The target is a bacterial lipid/polyisoprenoid-binding YceI-like domain-containing protein: MLALVALLLCAPPAGQLLDLRKGTLTYTVVHRLHEVRATSQQVEGRALAQPDGTVKVQVRVRVATFDSGNSNRDEHMREATHEQSHPYAEVKGTMSGVTVPLQQPLETTLHGTVELNGEKQAQDVAVKLQPAGGGVRATFAFPLSLEAFKVERPQLLFIKIDDRAVISGDLRFETAR

The starting design is a 76-residue minibinder: GKVSEKEIAYLKRVARRVVKEIKSQHPELTDEKLREIYEVTIERIKKQENLEEAIKVFYELRYLFGNLDIPKLERQ

Modelled complex:
Amino acid sequence: MLALVALLLCAPPAGQLLDLRKGTLTYTVVHRLHEVRATSQQVEGRALAQPDGTVKVQVRVRVATFDSGNSNRDEHMREATHEQSHPYAEVKGTMSGVTVPLQQPLETTLHGTVELNGEKQAQDVAVKLQPAGGGVRATFAFPLSLEAFKVERPQLLFIKIDDRAVISGDLRFETAR
Amino acid sequence: GKVSEKEIAYLKRVARRVVKEIKSQHPELTDEKLREIYEVTIERIKKQENLEEAIKVFYELRYLFGNLDIPKLERQ
């Protein structure tokens, strides 16, 4: 009894959970004649900030929520990523040297794994973190290879969509309650 | 065979209208880029086996530039 109560009273602080409350993810694909962008505002995520400055993060988005402004293009993206079997694109990873609550802007690297179309690839993502109303705003942009994720690249007017797509985001995390 | 000369003339008229529509929806595009879009489109159309397949080339432009008014294949 006393030892159990003493352990509870002396337990080190647990990590701090943060929930993604607001944000966008955008993908940009390139053709010689034009760039195509699609944005989702239905991004889900959580982060766990440890006392040692380690932050574990998971962000996911349903592929079906990307809107390029063209329904045929959006349907093709769902088909190319096999959305029925793989409805989410996801990143999981770890950042270090991050104190929550964040006191000043910080540039860091997320050492993560991206999953798309049922394929996983290691990915380092440069992330800018900013204090934002009691939470953290994360912004980033990184390239990915469509072929590495086995995403078919359409050929339009003799020219394939470039293999290099760019993923960008602007995500707001707040302390979970 | 190939798309006839009369059919190519028709498709060039369609392509000019579609490129004007692209310009109106994408005012940032330069005239040089719009000319390139036109020329690549005509080049692709000329390699199609028939009018039906040539009209489908304009649907590739919808993928790149958004919703465009593409004529359906009906009688000539």

The site is mostly loop. One target loop presents H31, R32, L33 and H34, and another carries the hydrophobic run L156, L157, F158 and I159. A more polar patch comprises loop residues G69 and N70 and helical residues N72, R73 and H76. The binder meets this surface with its second and third helices. All structures and outcomes here are computed predictions, plausible but untested by experiment.

## Mutant 1: V57L

Binder V57, on helix 3, just grazes target L157. Binding with V57L is predicted to improve greatly, and this mutant becomes the parent, the design on which further changes are made. Leucine rests against both L157 and F158, so its extra reach probably fills space beside the hydrophobic loop.

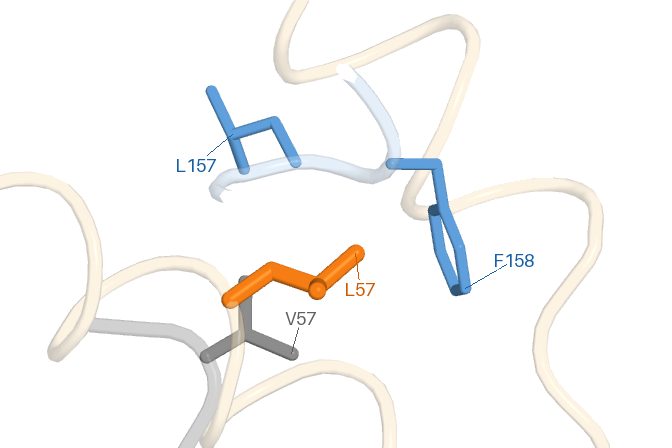
V57L beside target L157 and F158, with the old side chain gray, the new one orange and target residues blue. These views use one predicted model apiece and draw its polar contacts as dashes; a bond that most other predictions lack is treated as absent in the text.

## Mutant 2: L64Y

Binder L64, on helix 3, nestles among target H31, L33 and L156. The bottom line on L64Y is much poorer predicted binding, so leucine stays. Tyrosine keeps L156 and makes hydrogen bonds to target H34, N70 and R73, the latter two through backbone, but it leaves H31 and L33. The new polar contacts apparently cannot replace leucine's fit.

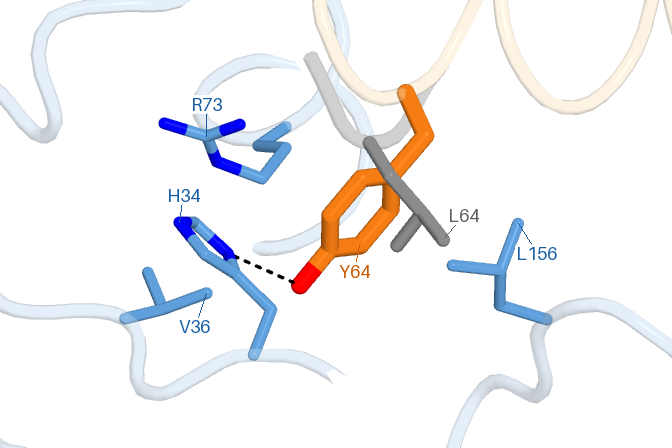
L64Y with target H34, V36, R73 and L156, the old binder laid onto the new pose.

## Mutant 3: V40Y

On binder helix 2, V40 touches target L33. For V40Y, the computed call is far worse, and the change is dropped. The ring reaches target R32, L33, L157 and I159, but binder E36 and I37 lose L33, and K33 loses its hydrogen bond to the R32 backbone. The added bulk probably pries these neighbors off the loop.

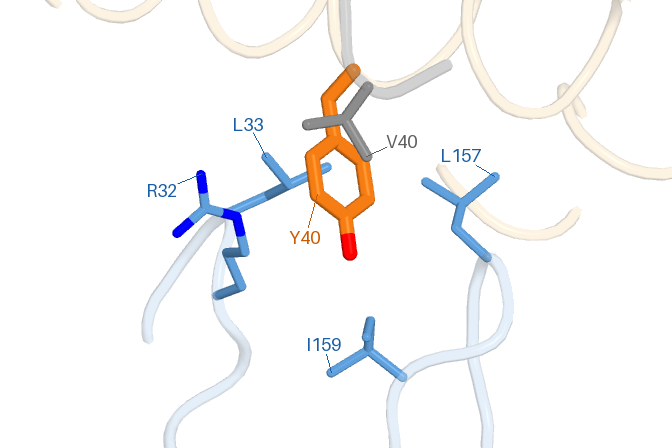
V40Y among target R32, L33, L157 and I159.

## Mutant 4: Y63E

Binder Y63, on helix 3, lies against target R73 and L156, with a backbone hydrogen bond to R73. With Y63E, the binder is predicted to hold the target more tightly, giving a new parent. Glutamate keeps the backbone bond, touches N72 and hydrogen-bonds to H76. An acidic hydrogen-bond acceptor likely suits this polar patch, with positive R73 nearby.

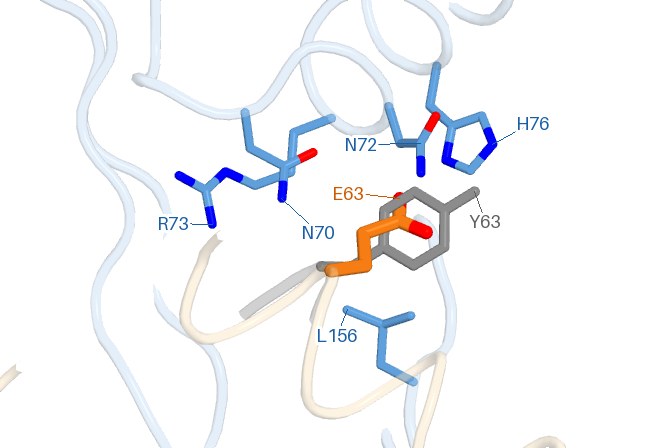
Y63E with target N70, N72, R73, H76 and L156.

## Mutant 5: A15L/L57A/R62E

Binder A15, on helix 1, has no persistent target contact. On helix 3, L57 touches target L157 and F158, and R62 makes a backbone hydrogen bond to N70. Modelled binding with A15L/L57A/R62E improves, and all three changes carry forward.

L15 remains off the interface, E62 keeps the backbone bond, and A57 only brushes L157. Meanwhile, binder V40 and E60 pick up L157, K47 picks up F158, and R44 is no longer close to the like charge of target R32. Repacking and reduced repulsion may explain the gain, but no single change can be credited.

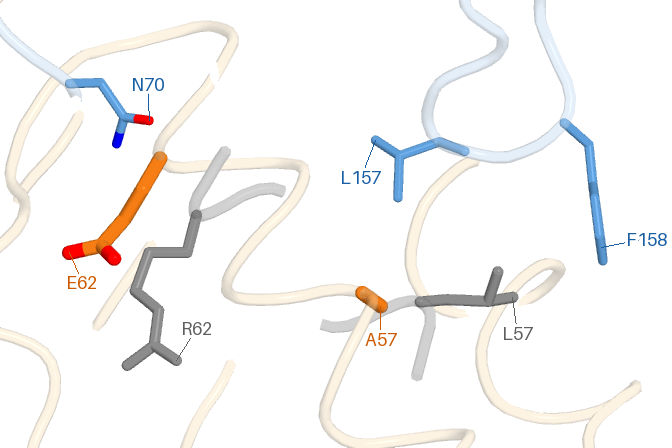
L57A and R62E with target N70, L157 and F158.

## Mutant 6: E43V/E60L/N67A

Binder E43, on helix 2, skims target F158, and loop residue N67 skims G69 and N70. E60, on helix 3, lies along L156 and L157 and hydrogen-bonds to the L157 backbone. The predicted bottom line is much poorer binding, and the parent stands. No reliable bound arrangement emerges to inspect, though E60 has the most contact to lose.

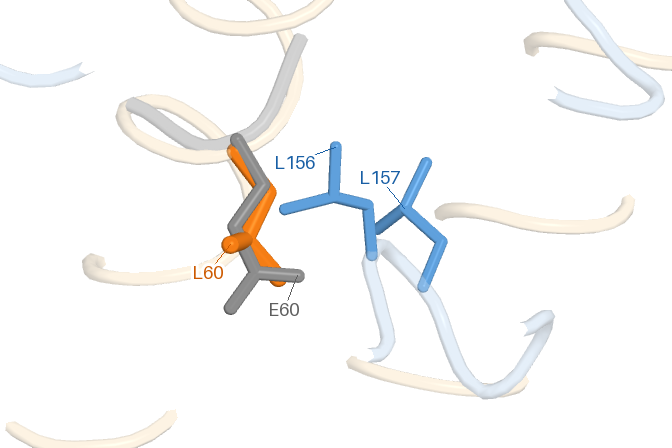
E60L, from the triple change, beside target L156 and L157.

## Mutant 7: E36D/E60I/L64V

Binder E36, on helix 2, forms a salt bridge with target R32 and touches L33. E60 holds the L157 backbone, while L64 meets H31, L33 and L156 and has a backbone hydrogen bond to H34. Here the computed call is far worse, and nothing is kept. The binder's placement becomes uncertain, so the damage cannot be apportioned among these interface positions.

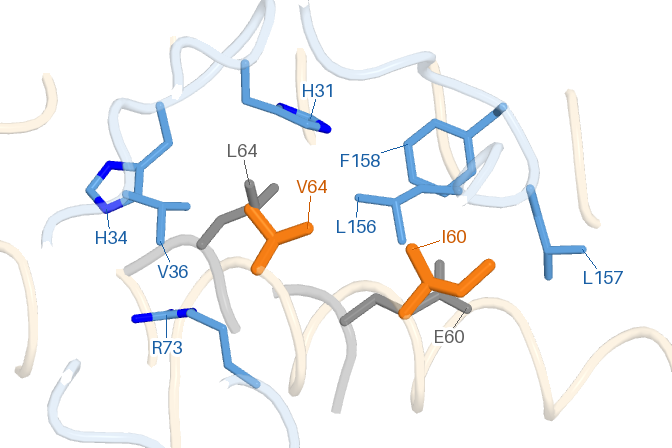
L64V and E60I with target H31, H34, V36, R73, L156, L157 and F158.

## Mutant 8: E60L

Binder E60, which contacts target L156 and L157, now changes alone. With E60L, the binder is expected to bind far less tightly, so glutamate stays. Leucine still touches L157 but loses L156 and the hydrogen bond. Even a hydrophobic loop has a polar backbone, and this one seems to need a partner. This change alone could account for mutant 6.

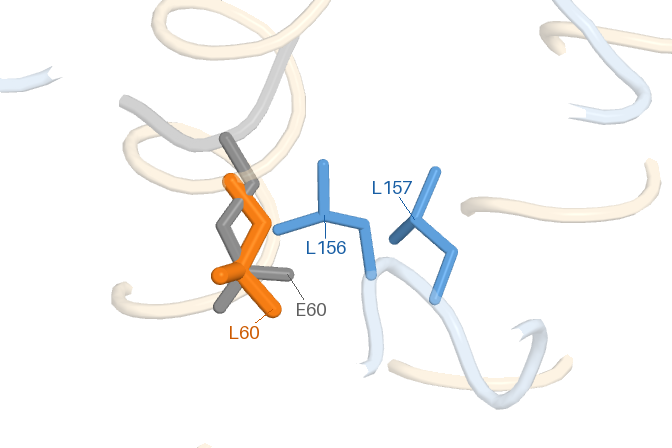
E60L alone, beside target L156 and L157.

## Mutant 9: L61F

Binder L61, on helix 3, leans on target L157. Predicted binding with L61F worsens sharply, leaving the parent in place. Phenylalanine retains L157, but binder V40 and R44 lose it, K47 loses F158, and R44 approaches positive target R32. Although other contacts form, the larger ring probably disturbs the seating of helix 2.

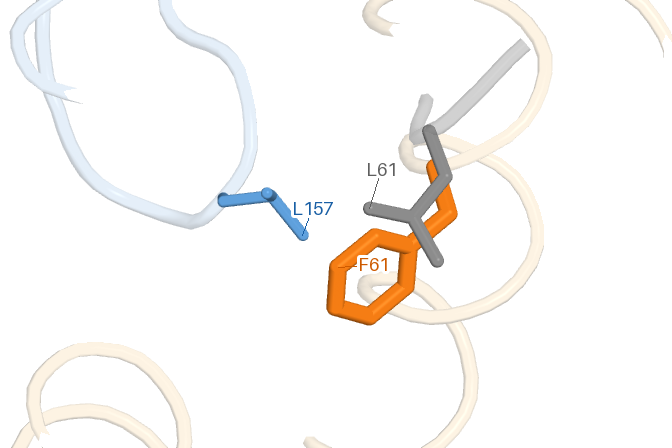
L61F against target L157.

## Mutant 10: L64S

This change replaces the binder leucine lodged among target H31, L33 and L156. The upshot of L64S is much poorer predicted binding, and it is discarded. The model cannot place the binder with confidence. Since small, polar serine and bulky tyrosine both fare badly, this spot seems to require leucine's shape and hydrophobicity.

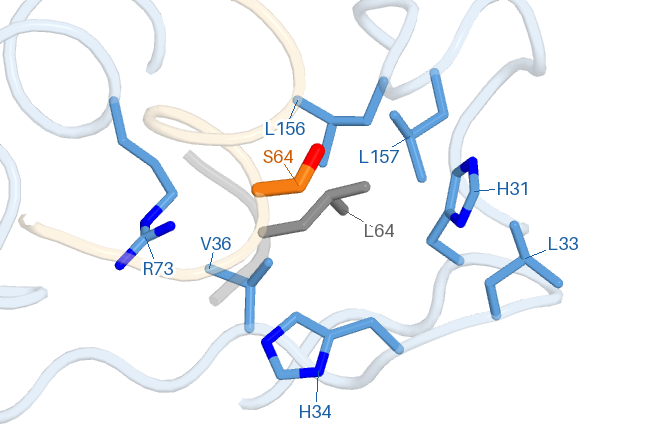
L64S with target H31, L33, H34, V36, R73, L156 and L157.

## Mutant 11: R44K/E60Q/E63Y

Binder R44, on helix 2, lies across target L157 and F158. E60 bonds to the L157 backbone, and E63 bonds to H76 while touching N72, R73 and L156. The modelled call on this trio is far worse, so the parent remains.

K44 and Q60 preserve their predecessors' contacts. Y63 touches H76 without hydrogen-bonding to it, and target N70 trades binder E62 for N67. Reversing the favorable Y63E probably contributes, as may removing two negative charges, but the contacts hardly explain so large a drop.

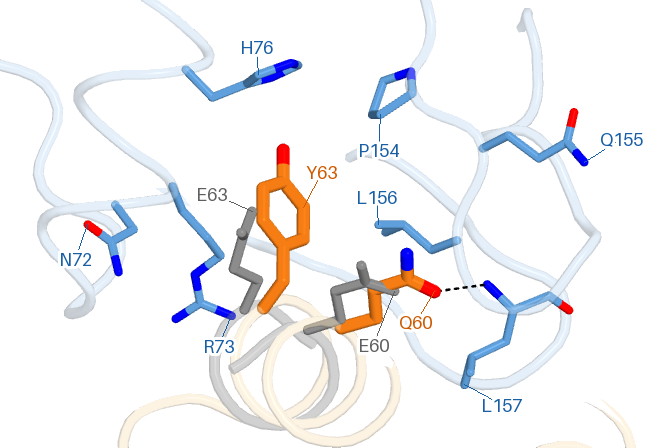
E63Y and E60Q with target N72, R73, H76 and P154 through L157.

## Mutant 12: E36W/E62M/E63A

Three binder glutamates change: E36 pairs with target R32, E62 has a backbone bond to N70, and E63 bonds to H76. With E36W/E62M/E63A, the binder is predicted to bind much less tightly, and the set is rejected. No dependable complex results. Losing the side chains that engage R32 and H76 is a plausible cause, though neither is isolated.

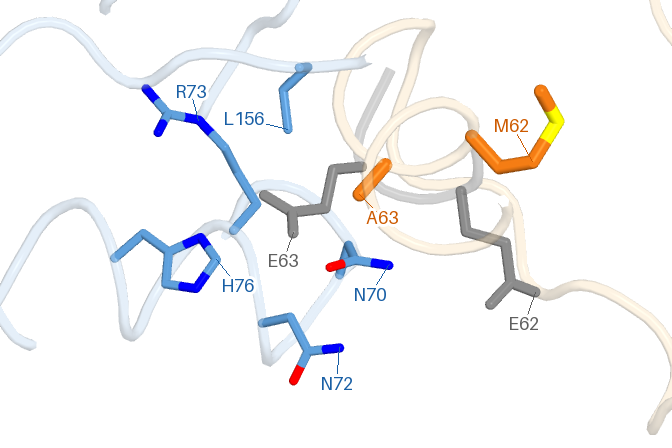
E63A and E62M with target N70, N72, R73, H76 and L156, the mutant laid onto the parent's pose.

## Mutant 13: K47T/L61E/F65L

Binder K47, on helix 2, touches target F158. On helix 3, L61 meets L157, and F65 covers L33 and H34. Computed binding with K47T/L61E/F65L worsens greatly, and none is retained. The bound geometry is unresolved. A charge against L157 could be costly, but so could trimming the other two side chains.

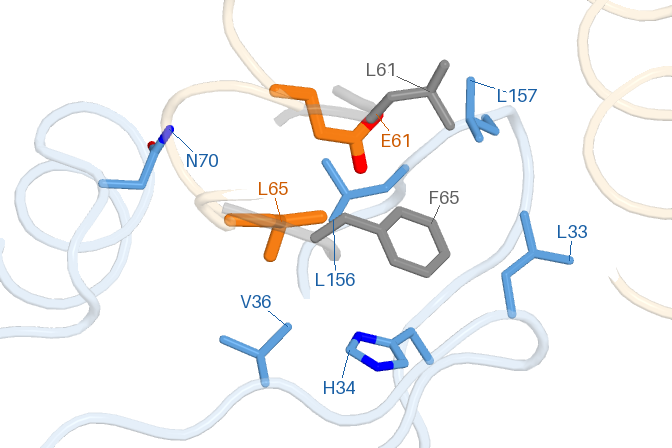
F65L and L61E with target L33, H34, V36, N70, L156 and L157, the mutant laid onto the parent's pose.

## Mutant 14: I37M

Binder I37, on helix 2, sits against target L33. The bottom line on I37M is poorer predicted binding, so isoleucine stays. Methionine also touches L33, and the contacts offer no clear explanation. Its more flexible chain may cost more to hold in place.

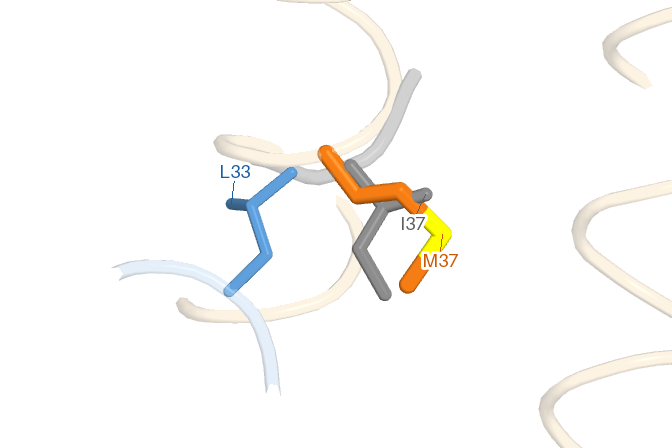
I37M beside target L33.

## Mutant 15: R44M

Binder R44 rests on target L157 and F158. For R44M, the predicted call is worse, and arginine is kept. Methionine preserves both contacts, but binder V40 loses L157 and E62 loses its bond to N70, while E63 and L64 gain backbone bonds to R73. The interface may settle less favorably overall.

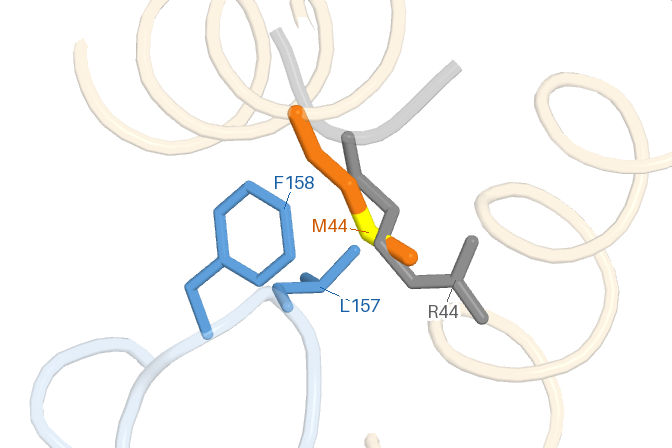
R44M against target L157 and F158.

## Mutant 16: V40D

In the parent, binder V40 spans target L33 and L157. With V40D, the binder is modelled as binding far less tightly, so valine stays. Aspartate gains a salt bridge to target R32 but gives up both leucines. The ion pair probably cannot repay the lost hydrophobic packing.

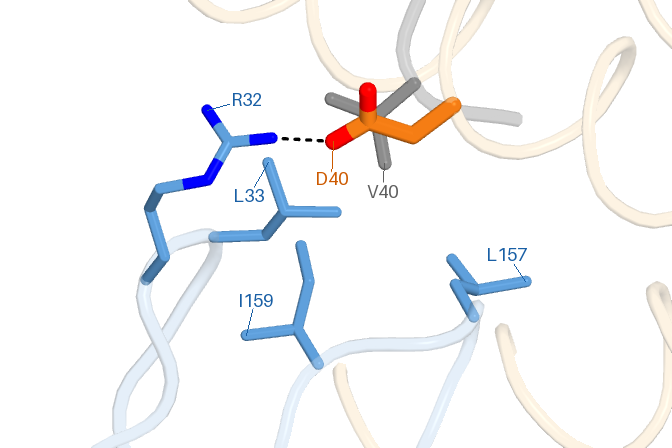
V40D among target R32, L33, L157 and I159.

## What the target wants

The best design is mutant 5, which carries A15L/V57A/R62E/Y63E relative to the start and is predicted to bind far better, with a confidently modelled interface.

Its sequence is: GKVSEKEIAYLKRVLRRVVKEIKSQHPELTDEKLREIYEVTIERIKKQENLEEAIKAFYELEELFGNLDIPKLERQ

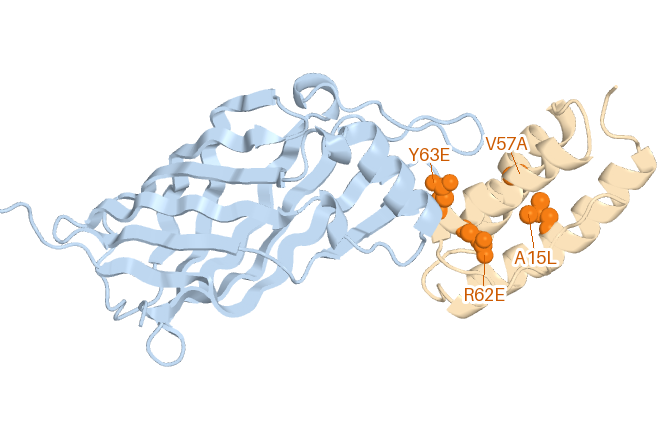
The final complex, with the target pale blue, the binder pale orange and side chains that differ from the start as orange spheres.

The predictions favor closely fitted aliphatic side chains against target L33, L156 and L157: binder I37, V40, L61 and L64. F65 adjoins them, and R44 and K47 cover target F158. Position 57 appears more accommodating, since leucine improves on valine, yet alanine serves in the best combination.

Around this core, the predictions favor glutamate at binder position 60 for the target's L157 backbone and at 63 for H76. The best design also pairs binder E36 with target R32, although that position never changes alone. The changes to avoid are aromatic rings at 40, 61 or 64, small polar residues at 40 or 64, and a purely hydrophobic residue at 60. On this surface, a new hydrogen bond or salt bridge is not expected to make up for disturbed packing between the two loops.